User: The target is an HTH HARE-type domain-containing protein from bacteria, and the sequence may be only one domain of it.
Target sequence: MNSTPKLTIGKAIDQIIDALSSLDKKEQMTVINTVCSHLEFDKIPARAQPDIMPPAQTTSPASSPDQGSAARARSIDIRSLRETKQPDSARQMACLVAYYLQELAPQEEQKQTITTSDLERYFKQANFKLPTKLEQLLIDSKNAGYFDVVSRGEYKLTRVGYNLVAHSMPKSAKGG
The binder is a 64-residue minibinder.
Starting binder sequence: NYFMIRETEADMASSRRLMAITADWIETAEDMGEVFMARNFRGLYMMLLRAYYDLEDYRDRLMQ
All structures and all changes in binding discussed here are computed; none has been measured. The first candidate carries E27F/N40R/M46R. What do the old residues do?

Advisor: In the starting design, E27 on helix 1 has no steady contact with the target. On helix 2, N40 hydrogen-bonds to the target's N33 and S37 and rests on C36, while M46 leans on H167.

The candidate scores above the starting design and becomes the current lead. F27 now sits against L81, K85, Y99 and A166. R40 hydrogen-bonds to N33 and forms a salt bridge with D42, and R46 hydrogen-bonds to the backbone of E103. The likely gain is apolar contact at 27 and charge pairing at 40, but the pose also shifts and the three changes are not separated.

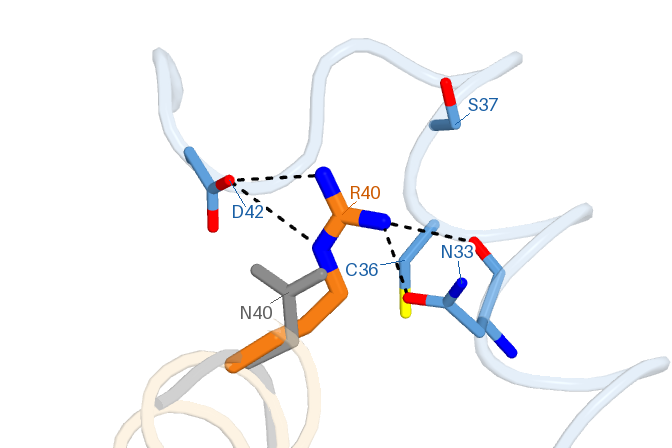
N40R in the binder, old side chain gray and new one orange, with the target's N33, C36, S37 and D42 in blue. Here and below, any dashes link polar atoms that lie close in one sampled model; only those that persist from model to model count as bonds in the text.

User: Next is D11N/R42K/L49R. What is at stake there?

Advisor: D11, on helix 1, hydrogen-bonds to the target's T8 and to the backbone of G10. On helix 2, R42 pairs with E103 and lies along L104, and L49 packs against D77 and P106.

Predicted binding is weaker than the current lead's, which stays in place. Yet N11 keeps both hydrogen bonds, K42 keeps its salt bridge, and R49 even gains one with D77. Elsewhere, the binder's R50 loses its salt bridge with E108 and Y53 its contact with P106. The contacts at the changed positions don't explain the drop.

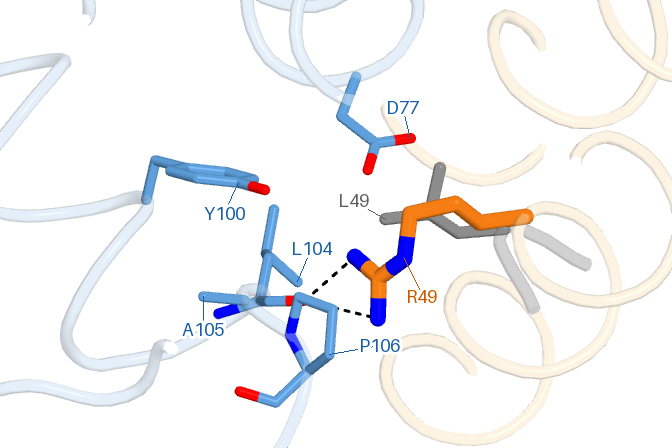
L49R in the binder, with the target's D77, Y100, L104, A105 and P106.

User: And D11E/R17K/I21L/A23L, all on helix 1?

Advisor: D11 has the T8 and G10 contacts just described. R17 forms a salt bridge with the target's D14, I21 rests on I17, and A23 has no steady partner.

This candidate is predicted to improve binding, and it becomes the current lead. E11 keeps the hydrogen bond to the backbone of G10 but gives up T8. K17 trades its salt bridge for packing on I17, L21 stays on I17, and L23 lightly touches L81, T84 and L104. Added apolar bulk at 23 may help, though nothing isolates it.

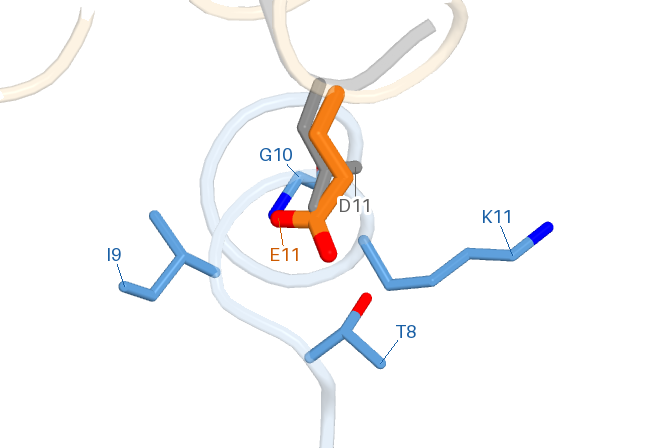
D11E in the binder, with the target's T8, I9, G10 and K11.

User: What about E11D/W25Y/Y52H?

Advisor: W25, on helix 1, covers the target's L20, Q28, M29 and I32 and hydrogen-bonds to Q28. Y52, on helix 2, packs on I76. E11 holds the backbone of G10.

The candidate scores level with the current lead, which is kept. D11 regains the T8 hydrogen bond. Y25 keeps Q28 and M29 but leaves L20 and I32, and H52 touches nothing steadily. Tyrosine is smaller than tryptophan but still aromatic, which may be why the swap is tolerated in this set.

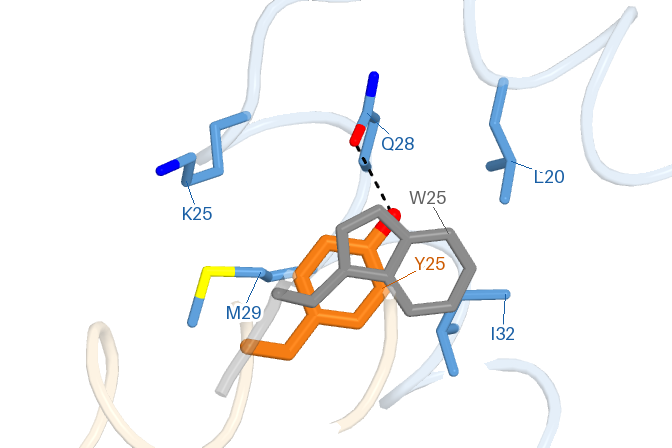
W25Y in the binder, with the target's L20, K25, Q28, M29 and I32.

User: Then E11D/L18Y/F27E/L44N?

Advisor: L18 packs on the target's I13 and I17, F27 on L81, K85, Y99 and A166, and L44, on helix 2, on F41. E11 is at G10 as before.

The set is predicted to be harmful, so the current lead stands. Y18 keeps its two partners and D11 again reaches T8, but E27 loses all steady contact and N44 only grazes I32 and C36. The pose moves too. Putting polar groups where 27 and 44 had apolar partners is a plausible cause.

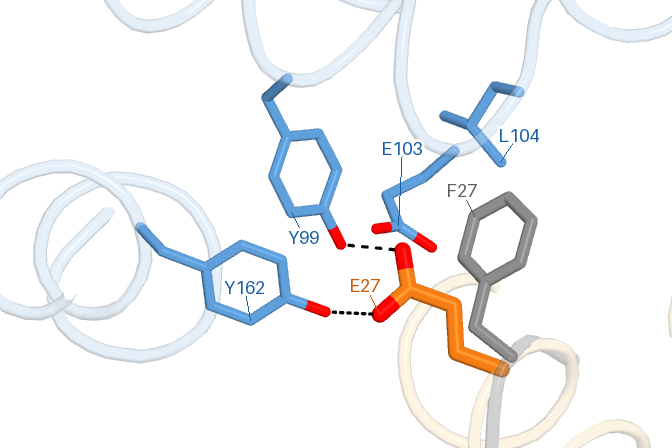
F27E in the binder, with the target's Y99, E103, L104 and Y162.

User: E11A/D24S/R40K/L44M comes next.

Advisor: D24, on helix 1, pairs with the target's K25. R40 bonds to N33 and D42 and packs on C36, L44 rests on F41, and E11 holds G10.

Predicted binding is much weaker, and the current lead remains. A11 keeps only a contact with I9, and S24 hydrogen-bonds to K25 without a charge to offer it. K40 still pairs with D42 but drops C36, while M44 moves from F41 to I32. Lost negative charge opposite K25 may contribute; the four changes can't be ranked.

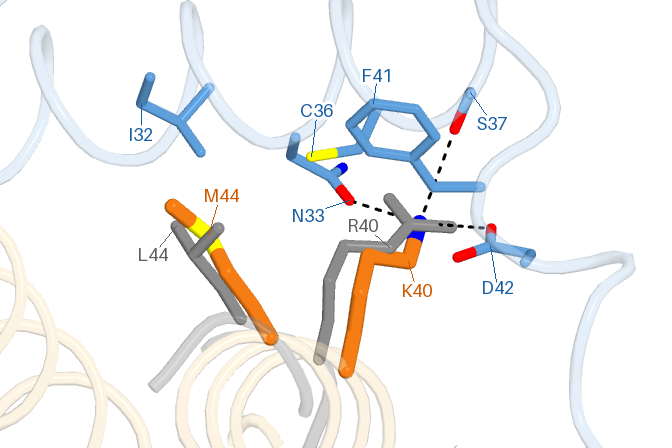
R40K and L44M in the binder, with the target's I32, N33, C36, S37, F41 and D42.

User: How about three on helix 2, F41L/R42H/Y45R?

Advisor: The binder's F41 lies against the target's M29, I32 and N33. R42 pairs with E103, packs on L104 and hydrogen-bonds to Y162. Y45 also packs on L104.

This scores far below the current lead, which is unchanged. The model no longer places the binder reliably, so there are no new contacts to read. Losing an aromatic ring at 41 and most of the positive charge at 42 could both matter.

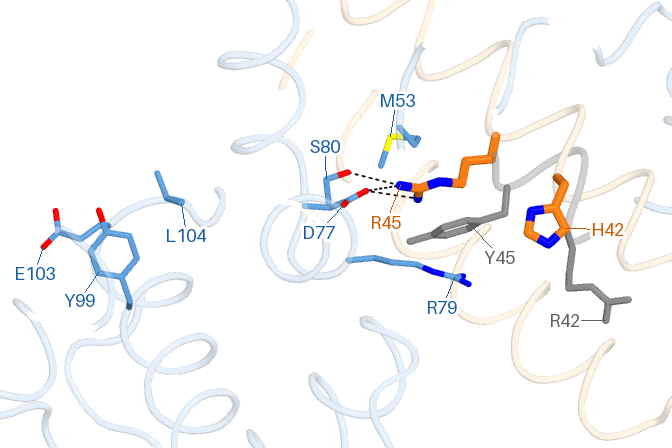
Y45R and R42H in the binder, with the target's M53, D77, R79, S80, Y99, E103 and L104.

User: W25A/Y53V/D60E?

Advisor: W25 has the broad contact with L20, Q28, M29 and I32. Y53, on helix 2, packs on the target's R74 and P106 and hydrogen-bonds to D77. D60, near the end of that helix, has no steady partner.

The candidate is predicted to impair binding severely, and the current lead holds. Again no dependable placement emerges. Two aromatic side chains are replaced by much smaller ones, which probably strips away contact area, but the shares of 25 and 53 are unknown.

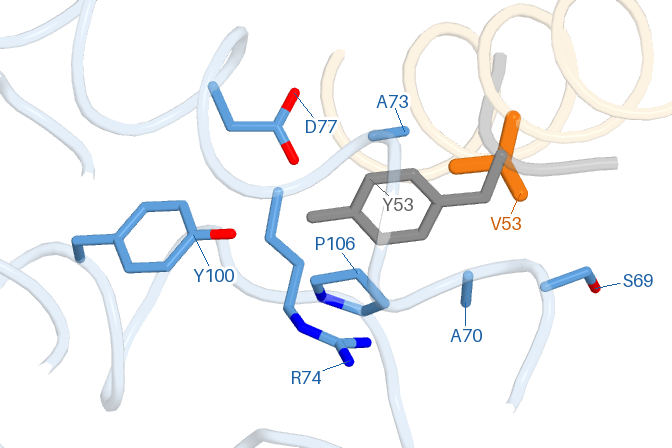
Y53V in the binder, with the target's S69, A70, A73, R74, D77, Y100 and P106.

User: G43R/A51I/D54E touches three helix 2 positions. What do they contact?

Advisor: None of G43, A51 and D54 has a steady contact with the target.

Predicted binding is stronger, and this candidate becomes the current lead. R43 packs on the target's F41 and hydrogen-bonds to the backbone of I44. I51 packs on I9. E54 reaches M53, although it sits near the like-charged D51. Larger side chains filling unused positions would fit the gain, with no single one credited.

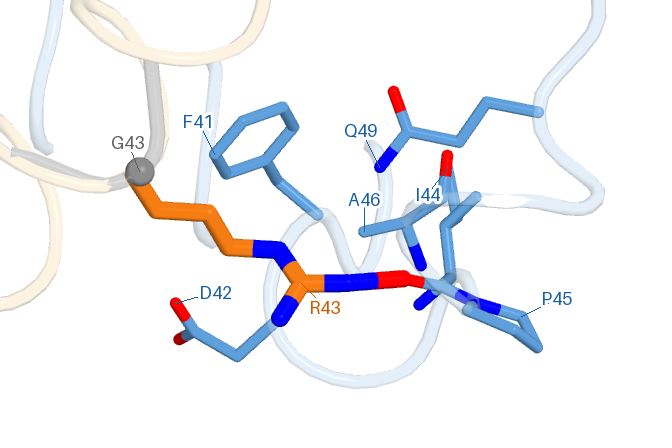
G43R in the binder, with the target's F41, D42, I44, P45, A46 and Q49.

User: Now K17Q/F27L/L49R/R61F.

Advisor: K17 packs on the target's I17, F27 on L81, K85, Y99 and A166, and L49 on D77 and P106. R61, near the end of helix 2, just brushes T58.

It falls far below the current lead, which stays. Q17 keeps I17, but L27 ends up on E103 and L104. R49 gains a salt bridge with D77 yet loses P106, and F61 finds nothing. The pose shifts as well. Leucine lacks phenylalanine's ring, a possible factor at 27.

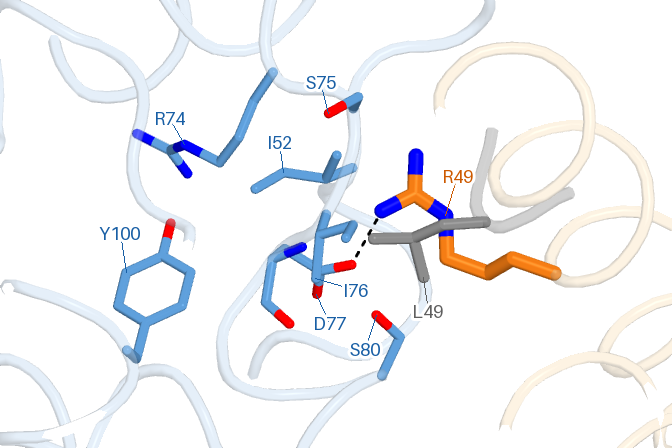
L49R in the binder, with the target's I52, R74, S75, I76, D77, S80 and Y100.

User: What does E30P/L44V/E54L/E56A do?

Advisor: E30, on helix 1, hydrogen-bonds to the target's Y162 and packs on A166. On helix 2, L44 rests on F41, E54 on M53, and E56 pairs with R74 and packs on A73.

The candidate scores below the current lead, which is retained. P30 moves to H167, V44 keeps F41, L54 loses its contact, and A56 only skims A73. Lost polar and charged partners at 30 and 56 are a reasonable explanation.

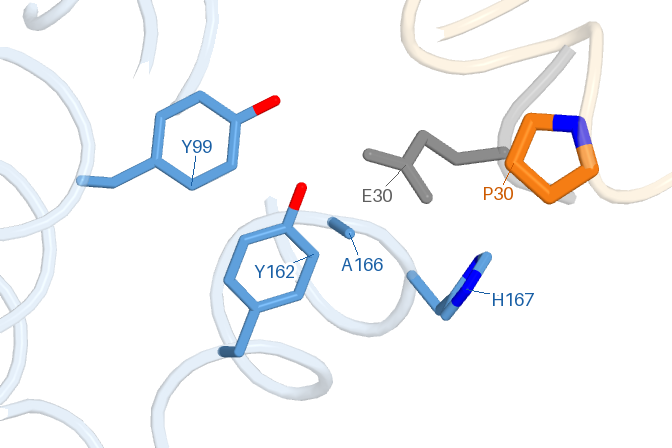
E30P in the binder, with the target's Y99, Y162, A166 and H167.

User: And E11Y/D24Y/I51V?

Advisor: E11 hydrogen-bonds to the backbone of the target's G10, D24 pairs with K25, and I51 packs on I9.

Binding is predicted to be weaker, so the current lead stays. Y11 packs on G10 and K11 without the hydrogen bond, Y24 touches K25 without the salt bridge, and V51 still meets I9. The likely cost is the negative charge lost at 11 and 24.

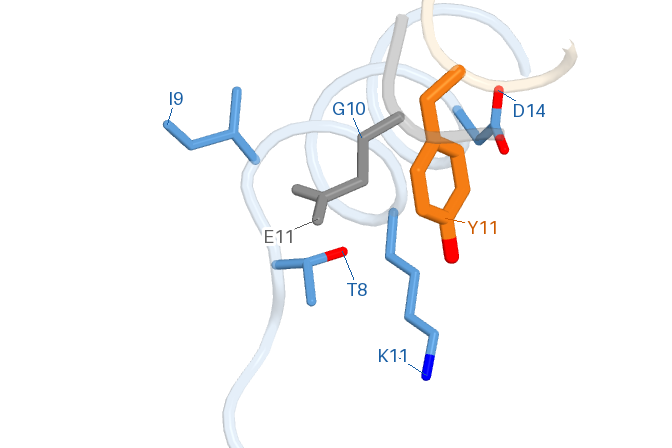
E11Y in the binder, with the target's T8, I9, G10, K11 and D14.

User: F27H/F41L/R43K/E54F?

Advisor: F27 packs on L81, K85, Y99 and A166. The binder's F41 packs on M29 and I32, R43 on the target's F41 with a hydrogen bond to the backbone of I44, and E54 on M53.

This set is predicted to be harmful, and the current lead is kept. H27 and F54 have no steady contact, L41 barely meets I32, and K43 holds its place with hydrogen bonds to the backbone of F41, D42 and I44. With the pose shifted, reduced apolar contact at 27 and 41 is the likeliest reading.

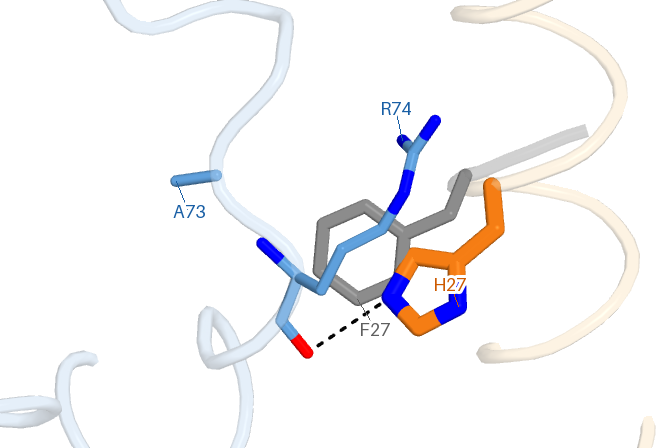
F27H in the binder, with the target's A73 and R74.

User: Y45K/M47I/Y53E/R61Y?

Advisor: Y45 packs on the target's D77 and L104, and M47 on F41. Y53 hydrogen-bonds to the backbone of R74 and packs on R74 and P106. R61 brushes T58.

The candidate scores below the current lead, which remains. I47 keeps F41, but K45, E53 and Y61 all lack steady contacts, and the pose shifts. Replacing the rings at 45 and 53 with charged chains probably costs packing.

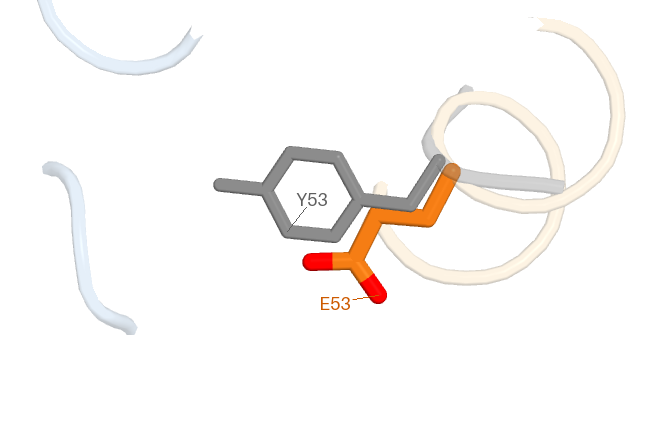
Y53E in the binder, with no target residue close enough to be drawn.

User: E11D/I26V/E56D makes small swaps. What happens?

Advisor: E11 holds the backbone of G10, I26 lightly touches the target's Y99 and L104, and E56 pairs with R74 and packs on A73.

It is predicted to be harmless, about even with the current lead, which stays. D11 trades the G10 backbone bond for one with T8, V26 still grazes Y99, and D56 pairs with R72 instead of R74. The acids keep their charge, which may be why little changes.

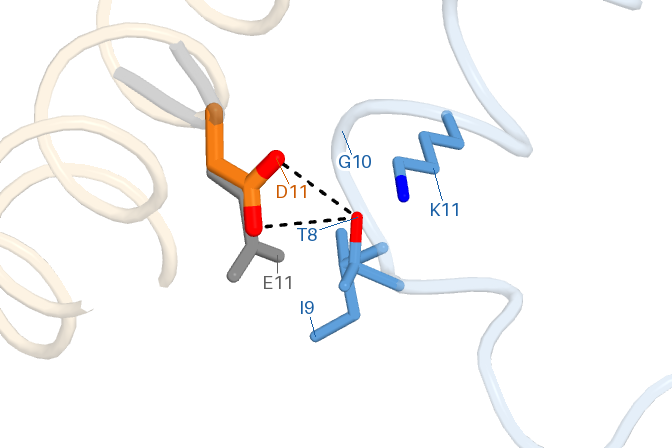
E11D in the binder, with the target's T8, I9, G10 and K11.

User: L18P/F27M/Y45G?

Advisor: L18 packs on I13 and I17, F27 on L81, K85, Y99 and A166, and Y45 on D77 and L104.

Predicted binding is far weaker, and the current lead stands. The model finds no trustworthy position for this binder. Proline fits poorly inside a helix, so P18 is a suspect, but two aromatic rings are lost in the same step.

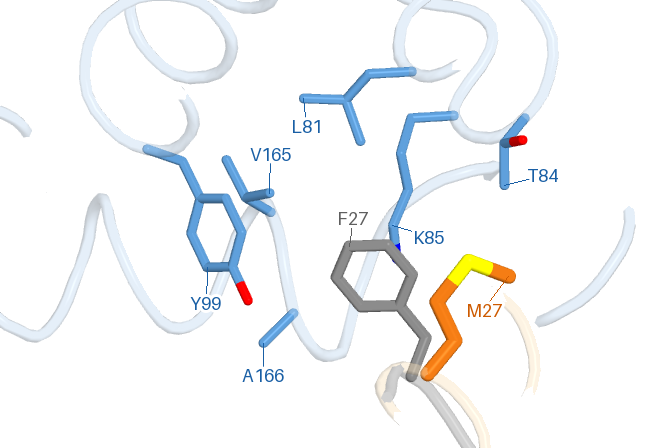
F27M in the binder, with the target's L81, T84, K85, Y99, V165 and A166.

User: R42D/L49A/Y52F, back on helix 2?

Advisor: R42 pairs with E103, packs on L104 and hydrogen-bonds to Y162. L49 packs on D77 and P106, and Y52 on I76.

The candidate is predicted to impair binding, leaving the current lead in place. None of the three new residues has a steady contact, and the pose shifts. D42 brings a negative charge to a site where the target offers E103, a likely source of repulsion.

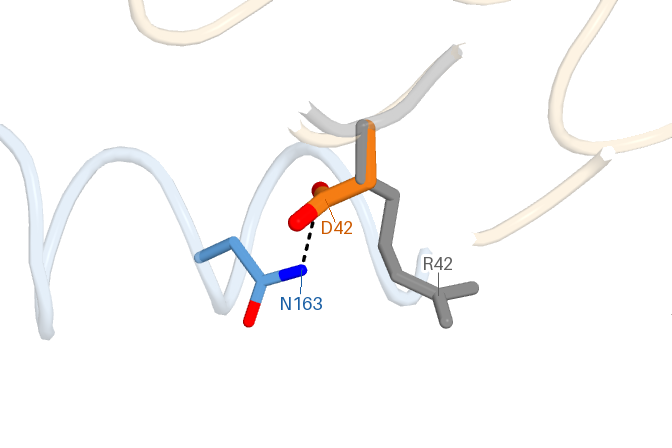
R42D in the binder, with the target's N163.

User: L21Y/R40K/F41P/R43K?

Advisor: L21 barely touches the target's I17 and Q28. R40 bonds to N33, S37 and D42, the binder's F41 packs on M29 and I32, and R43 sits on the target's F41 and bonds to the backbone of I44.

It scores far below the current lead, which is unchanged, and its placement can't be trusted. P41 is a likely contributor, since it removes a ring and puts proline within helix 2.

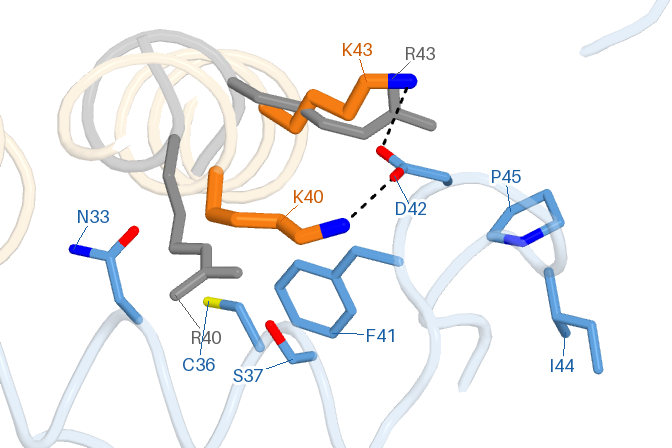
R40K and R43K in the binder, with the target's N33, C36, S37, F41, D42, I44 and P45.

User: And L23F/D31K/R43K?

Advisor: L23 packs on L81. D31, towards the end of helix 1, hydrogen-bonds to the target's H167 and pairs with K174. R43 has the F41 and I44 contacts.

Predicted binding is weaker, so the current lead stays. F23 gains K85, Y99 and L104, and K43 keeps its site, but K31 loses both partners, while F27 leaves L81 and E30 leaves Y162. Swapping an acid for a base near K174 is the plainest candidate cause.

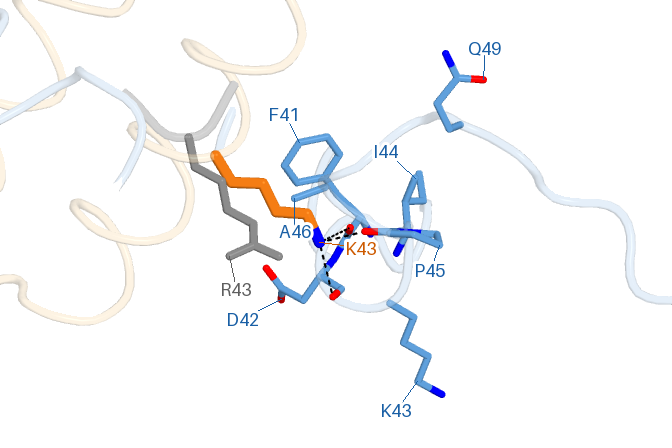
R43K in the binder, with the target's F41, D42, K43, I44, P45, A46 and Q49.

User: Which design is best overall, then?

Advisor: The one that added G43R/A51I/D54E to the earlier gains. It is predicted to bind far better than the starting design.
Final binder sequence: NYFMIRETEAEMASSRKLMALTLDWIFTAEDMGEVFMARRFRRLYRMLLRIYYELEDYRDRLMQ

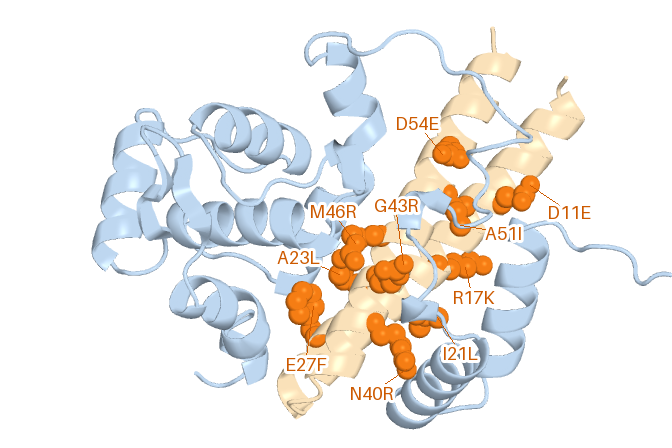
The whole final complex, target pale blue and binder pale orange, with the side chains that differ from the start as orange spheres.

User: So what does this target want from a binder?

Advisor: The predictions favor two helices with apolar, mostly aromatic side chains at their core. W25 covers L20, M29 and I32; tyrosine seems tolerated there, while alanine appears only in a much weaker set. F27 suits the pocket of L81, K85, Y99 and A166: glutamate, histidine, leucine and methionine all came in weaker sets. F41, Y45, L49 and Y53 also look worth keeping, though none was tested alone.

Around that core, charge should be matched. Acids suit 24, 31 and 56, facing K25, K174 and R74. At 11, aspartate and glutamate look interchangeable, while asparagine, alanine and tyrosine came in weaker sets. Arginine suits 40, near D42, and 42, near E103. At 43 it reaches the backbone of I44; lysine can too, but only in sets that scored lower.

Positions 26 and 52 appear more forgiving. What to avoid is proline within the helices, polar replacements at 27, and charges that match the target's own. Since changes came in groups, these are leanings, not proven rules.